Edits to a minibinder against 4a-hydroxytetrahydrobiopterin dehydratase from Thiotrichaceae

Target, 4a-hydroxytetrahydrobiopterin dehydratase: MADSSDLTDWRIDNKPPVMTKRYEFESYDKTRLFVNALADLSENTGYFPNLTFSQTQATVTIFTDEPKLGDKEFDFALDTDKIGSQYSKISVSNYD
Starting binder: SNIRILRVELNGGKITVELAYDPDTGDHFATFPLPAMAPDNKLDVDIDEDGTFTIRSGDEVVIVPAEALRQ

Folding the sequences together gives this model.
């Protein structure tokens, strides 16, 4: 089971309960691969985030109608990070 | 921030895509939910090199030139 300690560089808010992460890409081709893979993940899992994207970045917003983020949201965030690791630039989170 | 926003509705208002331009950074963005979609109603949003958006859902195609948001 995933929890917040397993997540890197996600902004987690409680009012409302939401998780947000921005990914950066070296090219539009990489950005498209991320967006397409995320859409497939959503179809396969039944979880549907909001997406904001431009030519070289994508921001994923994971939310719930429940009072708190739960295992479903954290699991989706981990799966999103797996996709991000395939396509995005290396994160600087190693310094944290 | 003076982000410029245009909302595009497709499928009779069932799908809304928010297109944005940030004049401070020059960035062009699209924001939309990733809803559960039947294969025939899948939403696709593409941004070309100059910031022109192409939005497709089913048989609907909407093209928004980059300059439409710079006004």
């Amino acid at each position: 089971m995933a929890d917040s300690s397993d997540l890197t560089d996600w902004r987690i808010d409680n009012k409302p309960p939401v998780m947000t992460k921005r990914y950066e890409f070296e090219s539009y081709d990489k950005t498209r691969l991320f967006v397409n893979a995320l859409a497939d993940l959503s179809e396969n899992t039944g979880y549907f985030p909001n997406l904001t994207f431009s030519q070289t970045q994508a921001t994923v917003t994971i939310f719930t109608d429940e009072p708190k983020l739960g295992d479903k949201e954290f699991d989706f965030a981990l799966d999103t990070d797996k996709i991000g690791s395939q396509y995005s630039k290396i994160s600087v989170s190693n310094y944290d | 921030s003076n982000i410029r926003i245009l909302r595009v509705e497709l499928n009779g208002g069932k799908i809304t895509v928010e297109l944005a331009y940030d004049p401070d950074t020059g960035d062009h963005f699209a924001t939309f939910p990733l809803p559960a979609m039947a294969p025939d109603n899948k939403l696709d949003v593409d941004i070309d090199e100059d910031g022109t958006f192409t939005i497709r859902s089913g048989d609907e195609v909407v093209i928004v030139p980059a300059e439409a948001l710079r006004q």

The structures here are computer predictions, and every change in binding is a model's score of those predicted interfaces, not a laboratory measurement.

Mutant 1. Does leucine 34 to methionine undermine what the reference, here the starting binder, already does well against the target?
Result: No, it builds on it; binding is predicted to be better, and Met34 joins the reference. Position 34 sits in a binder loop, where Leu34 packs against the target's Leu38, Ala39, Pro49 and Leu51 and pairs backbone to backbone with Pro49. Met34 keeps all of this except the Leu38 contact. Both side chains are hydrophobic, which suits this greasy patch, but the contacts alone don't explain the gain.

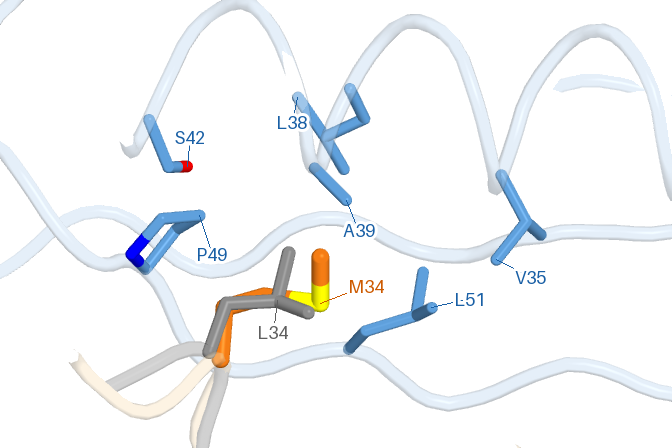
Binder residue 34 as the old leucine (gray) and the new methionine (orange), with the target's Val35, Leu38, Ala39, Ser42, Pro49 and Leu51 in blue. Each close-up shows one of several predicted models, with close polar atoms joined by dashes; the text counts only contacts that most of the models share.

Mutant 2. Claim: the variant with proline 35 to phenylalanine and proline 39 to lysine binds the target about as well as the reference. True or false?
Result: False; the variant is predicted to bind better, and both edits are carried forward. In the same loop, Pro35 only grazes the target's Phe48, while Phe35 packs against it. Lys39 comes just within reach of the target's Glu43, which Pro39 doesn't touch. Binder Met37 also gains packing on Val35 and Ala39, though Lys42 loses its salt bridge with Glu43. A likely reason is that a longer side chain at 35 covers more of Phe48, but the two edits aren't separated.

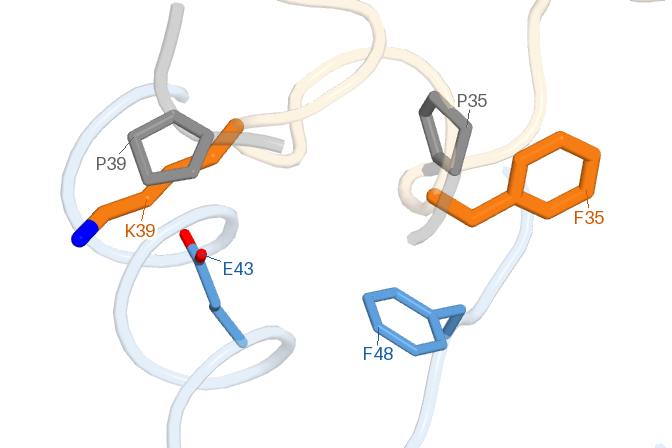
Proline 35 to phenylalanine and proline 39 to lysine on the binder, with the target's Glu43 and Phe48.

Mutant 3. Is binding better after phenylalanine 29 to methionine and proline 33 to glutamate, or not?
Result: Not. It's predicted to be much worse, so the reference stays. Phe29 lies on a binder strand and packs on the target's Thr52 and Ser54; Pro33, further along, lightly meets Pro49 and Asn50. For the variant, the model can't settle on a reliable placement, so there are no new contacts to read. Glutamate brings a charge and methionine removes an aromatic ring; either could be responsible.

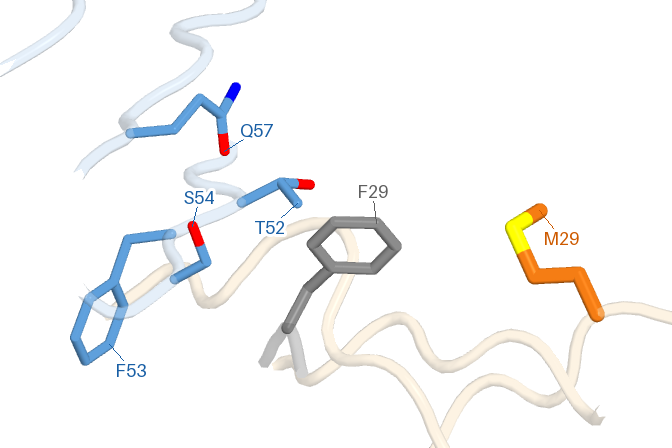
Phenylalanine 29 to methionine, the variant laid onto the earlier design's pose, with the target's Thr52, Phe53, Ser54 and Gln57.

Mutant 4. Thinking about aspartate 46 to valine for the binder. Worth it?
Result: Not for binding; no real change is predicted, and the reference stays. Asp46, on the neighboring binder strand, hydrogen-bonds to the target's Tyr28 and forms a salt bridge with Arg32. Val46 has no charge or polar group to replace either, and only brushes the two residues. The level result suggests that these polar contacts add little overall in the model.

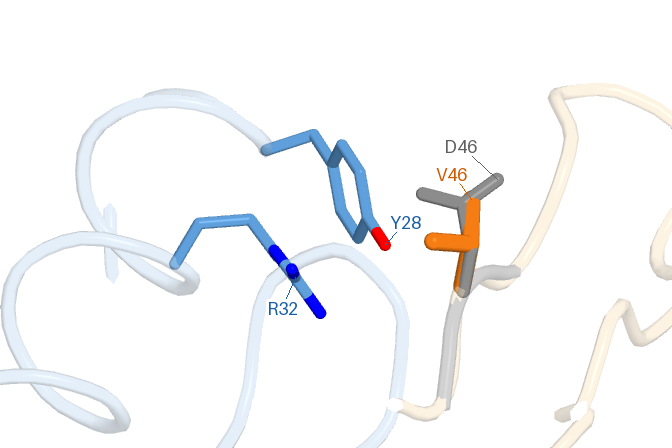
Aspartate 46 to valine on the binder, with the target's Tyr28 and Arg32.

Mutant 5. Does aspartate 46 to leucine strengthen how the binder holds onto the target?
Result: No, predicted binding stays roughly where it was, and the reference is unchanged. The hydrogen bond to Tyr28 and the salt bridge with Arg32 go again, but Leu46 lies against Arg32. Perhaps contact with the nonpolar part of the arginine side chain makes up for some of the lost polar pairing.

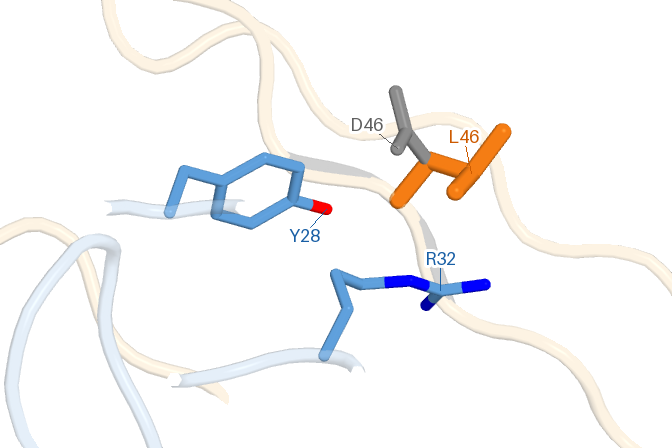
Aspartate 46 to leucine on the binder, with the target's Tyr28 and Arg32.

Mutant 6. Might the variant with methionine 34 to histidine and valine 45 to alanine be expected to bind the target more poorly?
Result: Yes, much poorer binding is predicted, and the reference keeps its place. Met34 packs on the target's Leu38, Ala39, Phe48, Pro49 and Leu51. His34 gives up that packing, keeps the backbone pairing with Pro49, and turns up against Phe63 instead. Ala45 retains Val45's listed contacts, with Arg32 and Phe53. The polar histidine probably suits the hydrophobic patch less well, though the smaller alanine may also contribute.

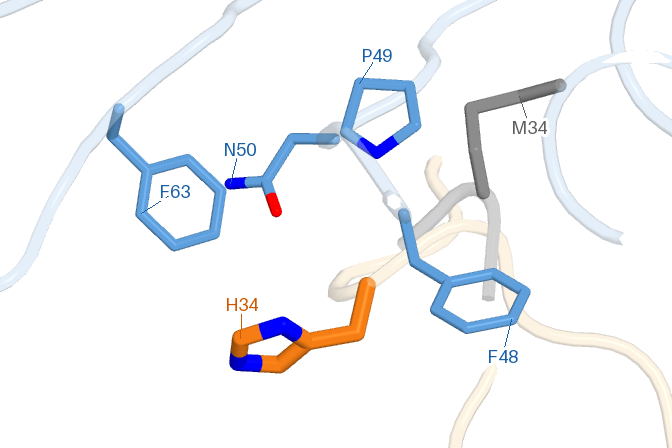
Methionine 34 to histidine, the old binder laid onto the new pose, with the target's Phe48, Pro49, Asn50 and Phe63.

Mutant 7. Do phenylalanine 35 to tryptophan and isoleucine 47 to arginine undermine what the reference already does well against the target?
Result: No, they build on it; binding is predicted to improve, and both edits enter the reference. Trp35 packs on the target's Phe48, as Phe35 did. On the strand, Ile47 packs on Tyr28, Phe53, Ser54 and Gln55; Arg47 lets go of Phe53 but adds a hydrogen bond to Gln55. Binder Asp27 also gains a hydrogen bond to Ser54. Arginine's polar group plausibly suits Gln55, but the pair can't be credited separately.

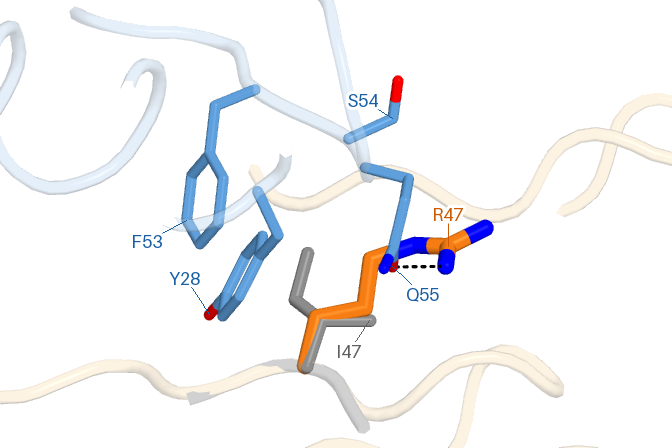
Isoleucine 47 to arginine on the binder, with the target's Tyr28, Phe53, Ser54 and Gln55.

Mutant 8. Claim: the aspartate 27 to asparagine variant and the reference bind the target about equally. True or false?
Result: False; the variant is predicted to bind far worse, and the reference stays. Asp27, on the same binder strand as Phe29, hydrogen-bonds to the target's Ser54. Asparagine is about the same size and still polar, but lacks the negative charge, and the model no longer finds a dependable placement. The loss of charge may matter, though one hydrogen bond hardly explains so large a drop.

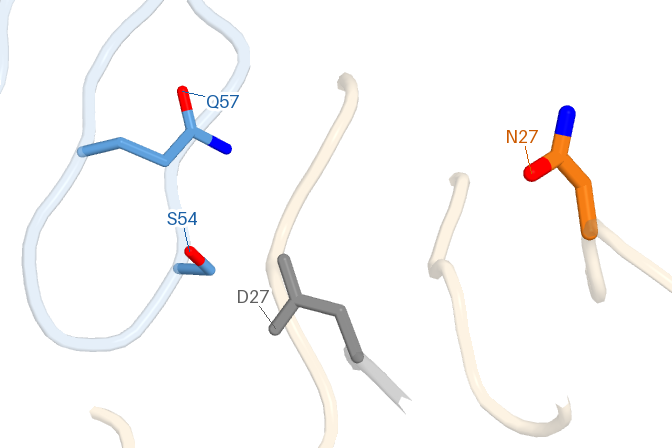
Aspartate 27 to asparagine, the variant laid onto the earlier design's pose, with the target's Ser54 and Gln57.

Mutant 9. Is binding better after methionine 34 to glutamate and arginine 47 to glutamine, or not?
Result: Not. It's predicted to be much worse, and neither edit is kept. Met34 rests among the target's Leu38, Ala39, Phe48, Pro49 and Leu51, while Arg47 reaches Tyr28, Ser54 and Gln55. The variant's interface can't be modeled with confidence. A negative charge among mostly hydrophobic neighbors is a likely problem, but the edit at 47 shares the blame.

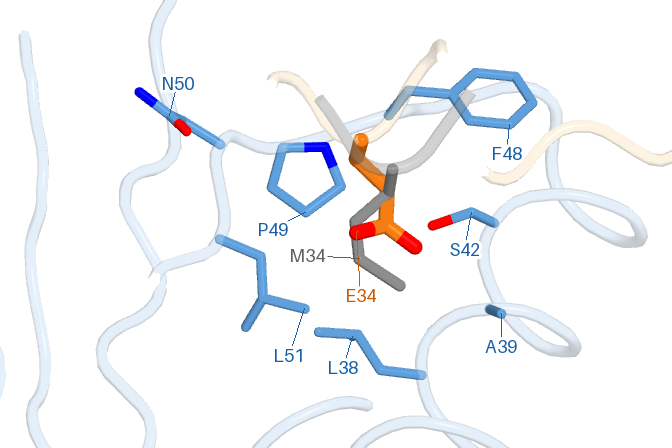
Methionine 34 to glutamate on the binder, with the target's Leu38, Ala39, Ser42, Phe48, Pro49, Asn50 and Leu51.

Mutant 10. Thinking about phenylalanine 29 to leucine and aspartate 44 to serine for the binder. Worth it?
Result: Probably not; binding is predicted to fall sharply, and the reference stays. Phe29 packs on the target's Thr52 and Ser54, and Asp44, on the next strand, forms a salt bridge with Arg32. Leucine lacks the ring and serine lacks the charge. With the variant's placement uncertain, this pair doesn't show which loss counts.

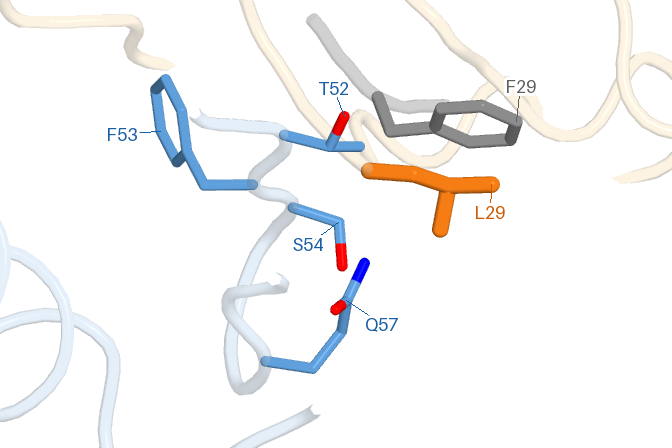
Phenylalanine 29 to leucine, the variant laid onto the earlier design's pose, with the target's Thr52, Phe53, Ser54 and Gln57.

Mutant 11. Do methionine 34 to phenylalanine and methionine 37 to tyrosine strengthen how the binder holds onto the target?
Result: No, binding is predicted to get much weaker, and both methionines stay. Met34 packs on the target's hydrophobic patch around Leu38 and Pro49, and Met37 on Val35 and Ala39. Both replacements are bulky and aromatic, and may not fit where methionine does. The model gives no trustworthy pose to check this against, nor a way to tell the edits apart.

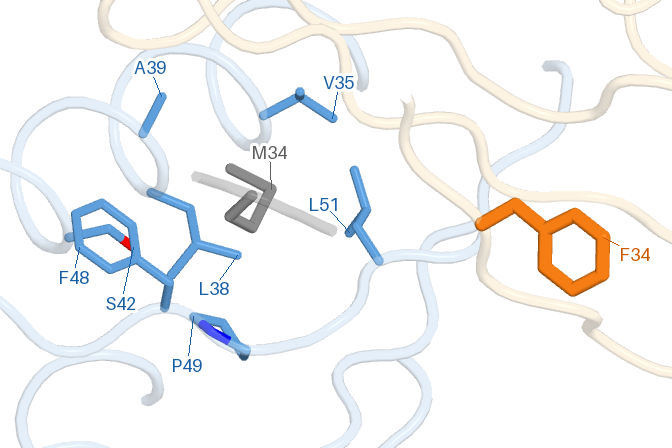
Methionine 34 to phenylalanine, the variant laid onto the earlier design's pose, with the target's Val35, Leu38, Ala39, Ser42, Phe48, Pro49 and Leu51.

Mutant 12. Might the aspartate 44 to asparagine variant be expected to bind the target more poorly?
Result: No; predicted binding is similar, and the reference stays as it is. Asp44 forms a salt bridge with the target's Arg32. Asn44 is uncharged and only grazes that arginine. Asp46 also bridges to Arg32 in the reference, which may be why losing one partner costs little.

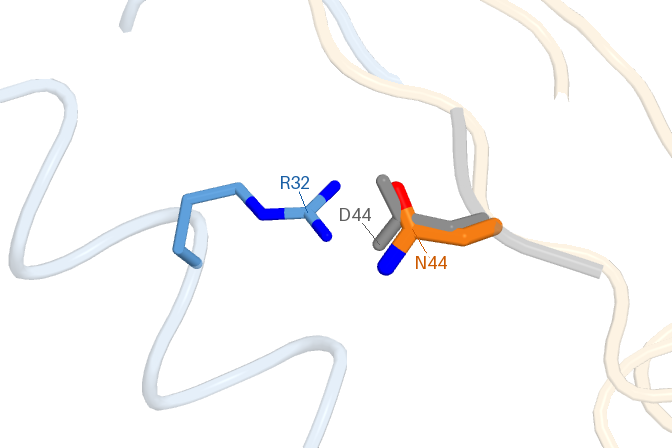
Aspartate 44 to asparagine on the binder, with the target's Arg32.

Mutant 13. Do phenylalanine 32 to tyrosine and aspartate 48 to serine undermine what the reference already does well against the target?
Result: Yes, they undermine it; binding is predicted to be far worse, and the reference stays. Phe32, mid-strand, pairs backbone to backbone with the target's Leu51 and packs on Leu51 and Phe53. Asp48 merely skims Gln55. Tyrosine adds a polar hydroxyl to a ring in hydrophobic company, a possible cause, but the interface is lost to view and the serine edit is mixed in.

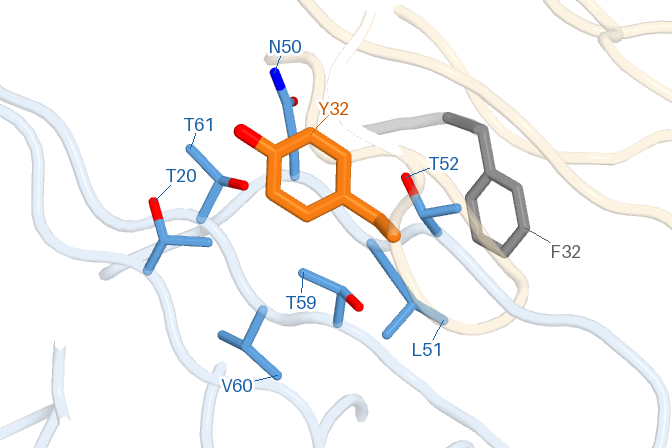
Phenylalanine 32 to tyrosine, the variant laid onto the earlier design's pose, with the target's Thr20, Asn50, Leu51, Thr52, Thr59, Val60 and Thr61.

Mutant 14. Claim: the variant with phenylalanine 32 to proline and glutamate 49 to phenylalanine binds the target about as well as the reference. True or false?
Result: False; the variant is predicted to bind far worse, and it is set aside. Phe32 offers the target's Leu51 both a backbone pairing and a ring to pack on, while Glu49, in a loop, has only a passing contact with Gln55. Proline has no backbone N-H and lacks the ring, so it is the likelier culprit, though not a proven one.

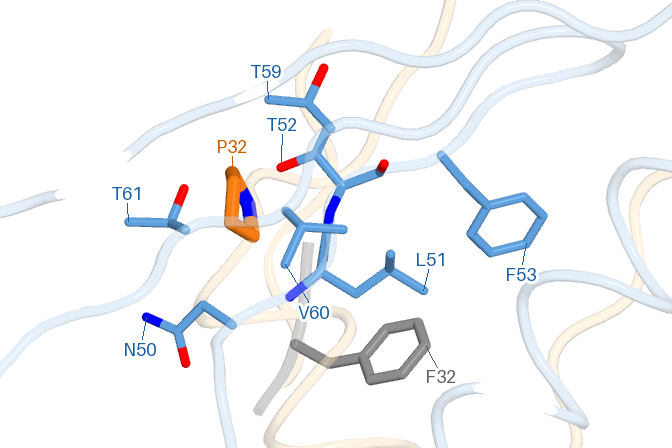
Phenylalanine 32 to proline, the variant laid onto the earlier design's pose, with the target's Asn50, Leu51, Thr52, Phe53, Thr59, Val60 and Thr61.

Mutant 15. Is binding better after aspartate 27 to histidine and phenylalanine 53 to methionine, or not?
Result: Not. It's predicted to be much worse, and the reference holds. Asp27 hydrogen-bonds to the target's Ser54; the binder's own Phe53, on another strand, lightly meets the target's Phe53. Histidine, like asparagine in mutant 8, removes the negative charge at 27. That fits the earlier drop, but the methionine edit may also play a part.

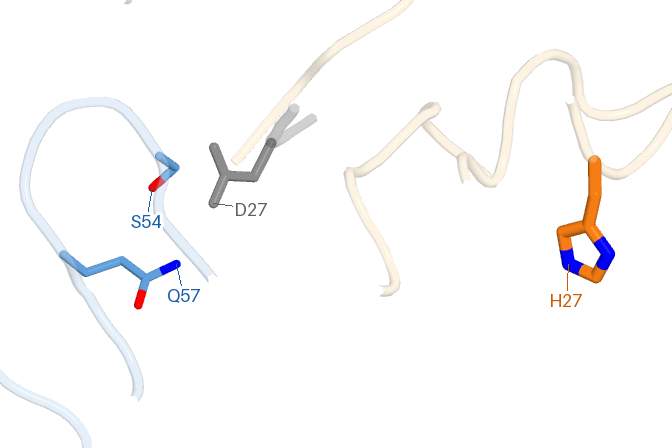
Aspartate 27 to histidine, the variant laid onto the earlier design's pose, with the target's Ser54 and Gln57.

Mutant 16. Thinking about threonine 31 to proline for the binder. Worth it?
Result: Probably not; a large fall in binding is predicted, and Thr31 stays. It sits mid-strand between Ala30 and Phe32, both paired backbone to backbone with the target, and hydrogen-bonds to the target's Thr52. Proline has neither a hydroxyl nor a backbone N-H, and it fits poorly in strands, so it probably disturbs this whole edge.

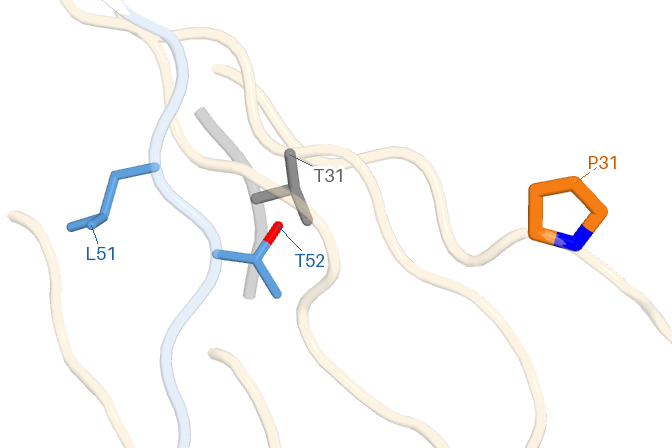
Threonine 31 to proline, the variant laid onto the earlier design's pose, with the target's Leu51 and Thr52.

Mutant 17. Does tryptophan 35 to lysine strengthen how the binder holds onto the target?
Result: No, predicted binding stays roughly where it was, and Trp35 remains in the reference. Lys35 still packs on the target's Phe48, presumably through the nonpolar length of its side chain. Ala38 begins to touch Phe48 as Met34 leaves it. An aromatic ring thus seems unnecessary here.

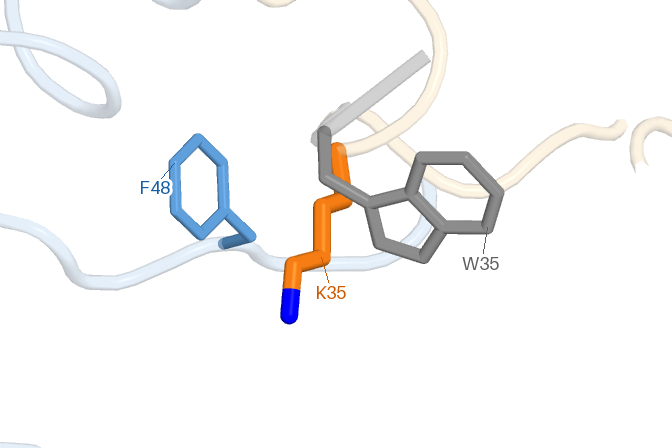
Tryptophan 35 to lysine on the binder, with the target's Phe48.

Mutant 18. Might the variant with phenylalanine 29 to methionine and phenylalanine 32 to tyrosine be expected to bind the target more poorly?
Result: Yes, much poorer binding is predicted, and the reference stays. Phe29 packs on the target's Thr52 and Ser54, and Phe32 on Leu51 and Phe53. One edit removes a ring and the other adds a hydroxyl. Both have appeared in earlier variants that did badly, but never alone, so their shares remain unknown.

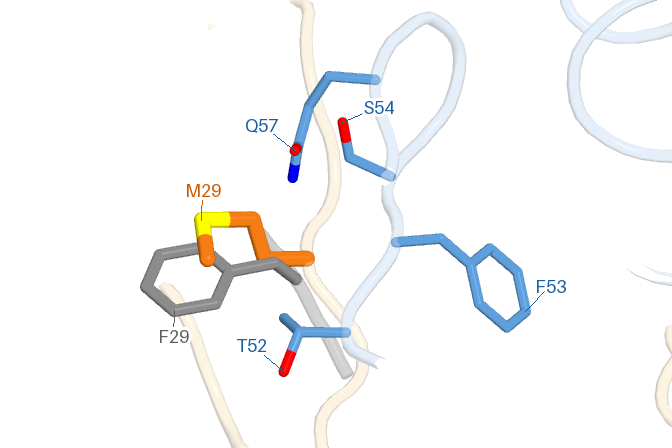
Phenylalanine 29 to methionine on the binder, with the target's Thr52, Phe53, Ser54 and Gln57.

Mutant 19. Do lysine 39 to histidine and aspartate 46 to tyrosine undermine what the reference already does well against the target?
Result: No, the variant keeps pace; predicted binding is about the same, and neither edit is adopted. His39 hydrogen-bonds to the target's Glu43 and packs on it, where Lys39 only grazes it. Tyr46 packs on Tyr28 and Arg32 in place of Asp46's hydrogen bond and salt bridge. New contacts seem to balance lost ones.

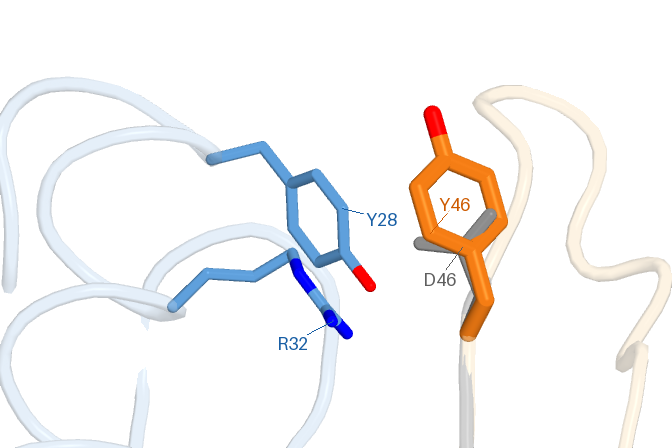
Aspartate 46 to tyrosine on the binder, with the target's Tyr28 and Arg32.

The overall best is the design from mutant 7, predicted to bind far better than the starting binder. It carries methionine 34, tryptophan 35, lysine 39 and arginine 47.
Final binder: SNIRILRVELNGGKITVELAYDPDTGDHFATFPMWAMAKDNKLDVDRDEDGTFTIRSGDEVVIVPAEALRQ

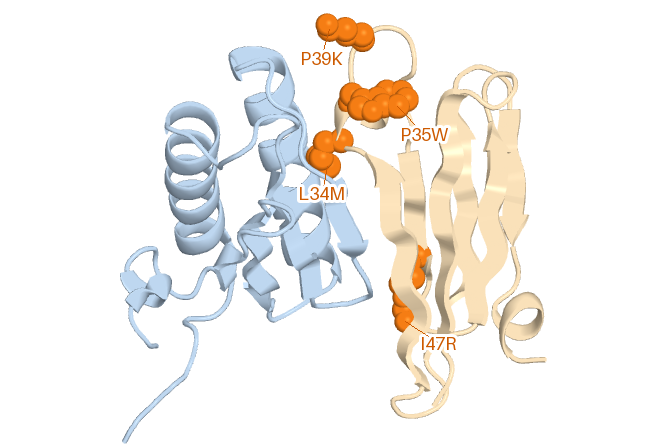
The whole final complex, target in pale blue and binder in pale orange, with the side chains that differ from the start as orange spheres.

What does this target want from a binder? The predictions favor a well-kept strand from Asp27 to Phe32, lying along the target's Leu51 to Ser54. Proline at 31 is predicted to be very costly by itself, and proline at 32 fares badly alongside another edit. Phe29 and Phe32 are best left as phenylalanine, since every variant that changes them does much worse, though always with a second edit present. Asp27 should keep its negative charge: asparagine alone is enough for a large predicted loss.

In the loop, position 34 favors methionine against the patch formed by Leu38, Ala39, Phe48, Pro49 and Leu51. Leucine is workable but weaker; histidine, glutamate and phenylalanine all sit in much poorer variants, each paired with another edit. Position 35 wants a side chain long enough to cover Phe48, and tryptophan and lysine do about equally well. Met37, against Val35 and Ala39, is worth keeping, with the same doubt about paired edits.

On the second strand, arginine at 47 is a reasonable choice for reaching Gln55, although its gain came together with tryptophan 35. Positions 44 and 46, facing Arg32 and Tyr28, are forgiving: asparagine is tolerated at 44, and valine or leucine at 46. They are good places to change for other reasons, and poor places to look for stronger predicted binding.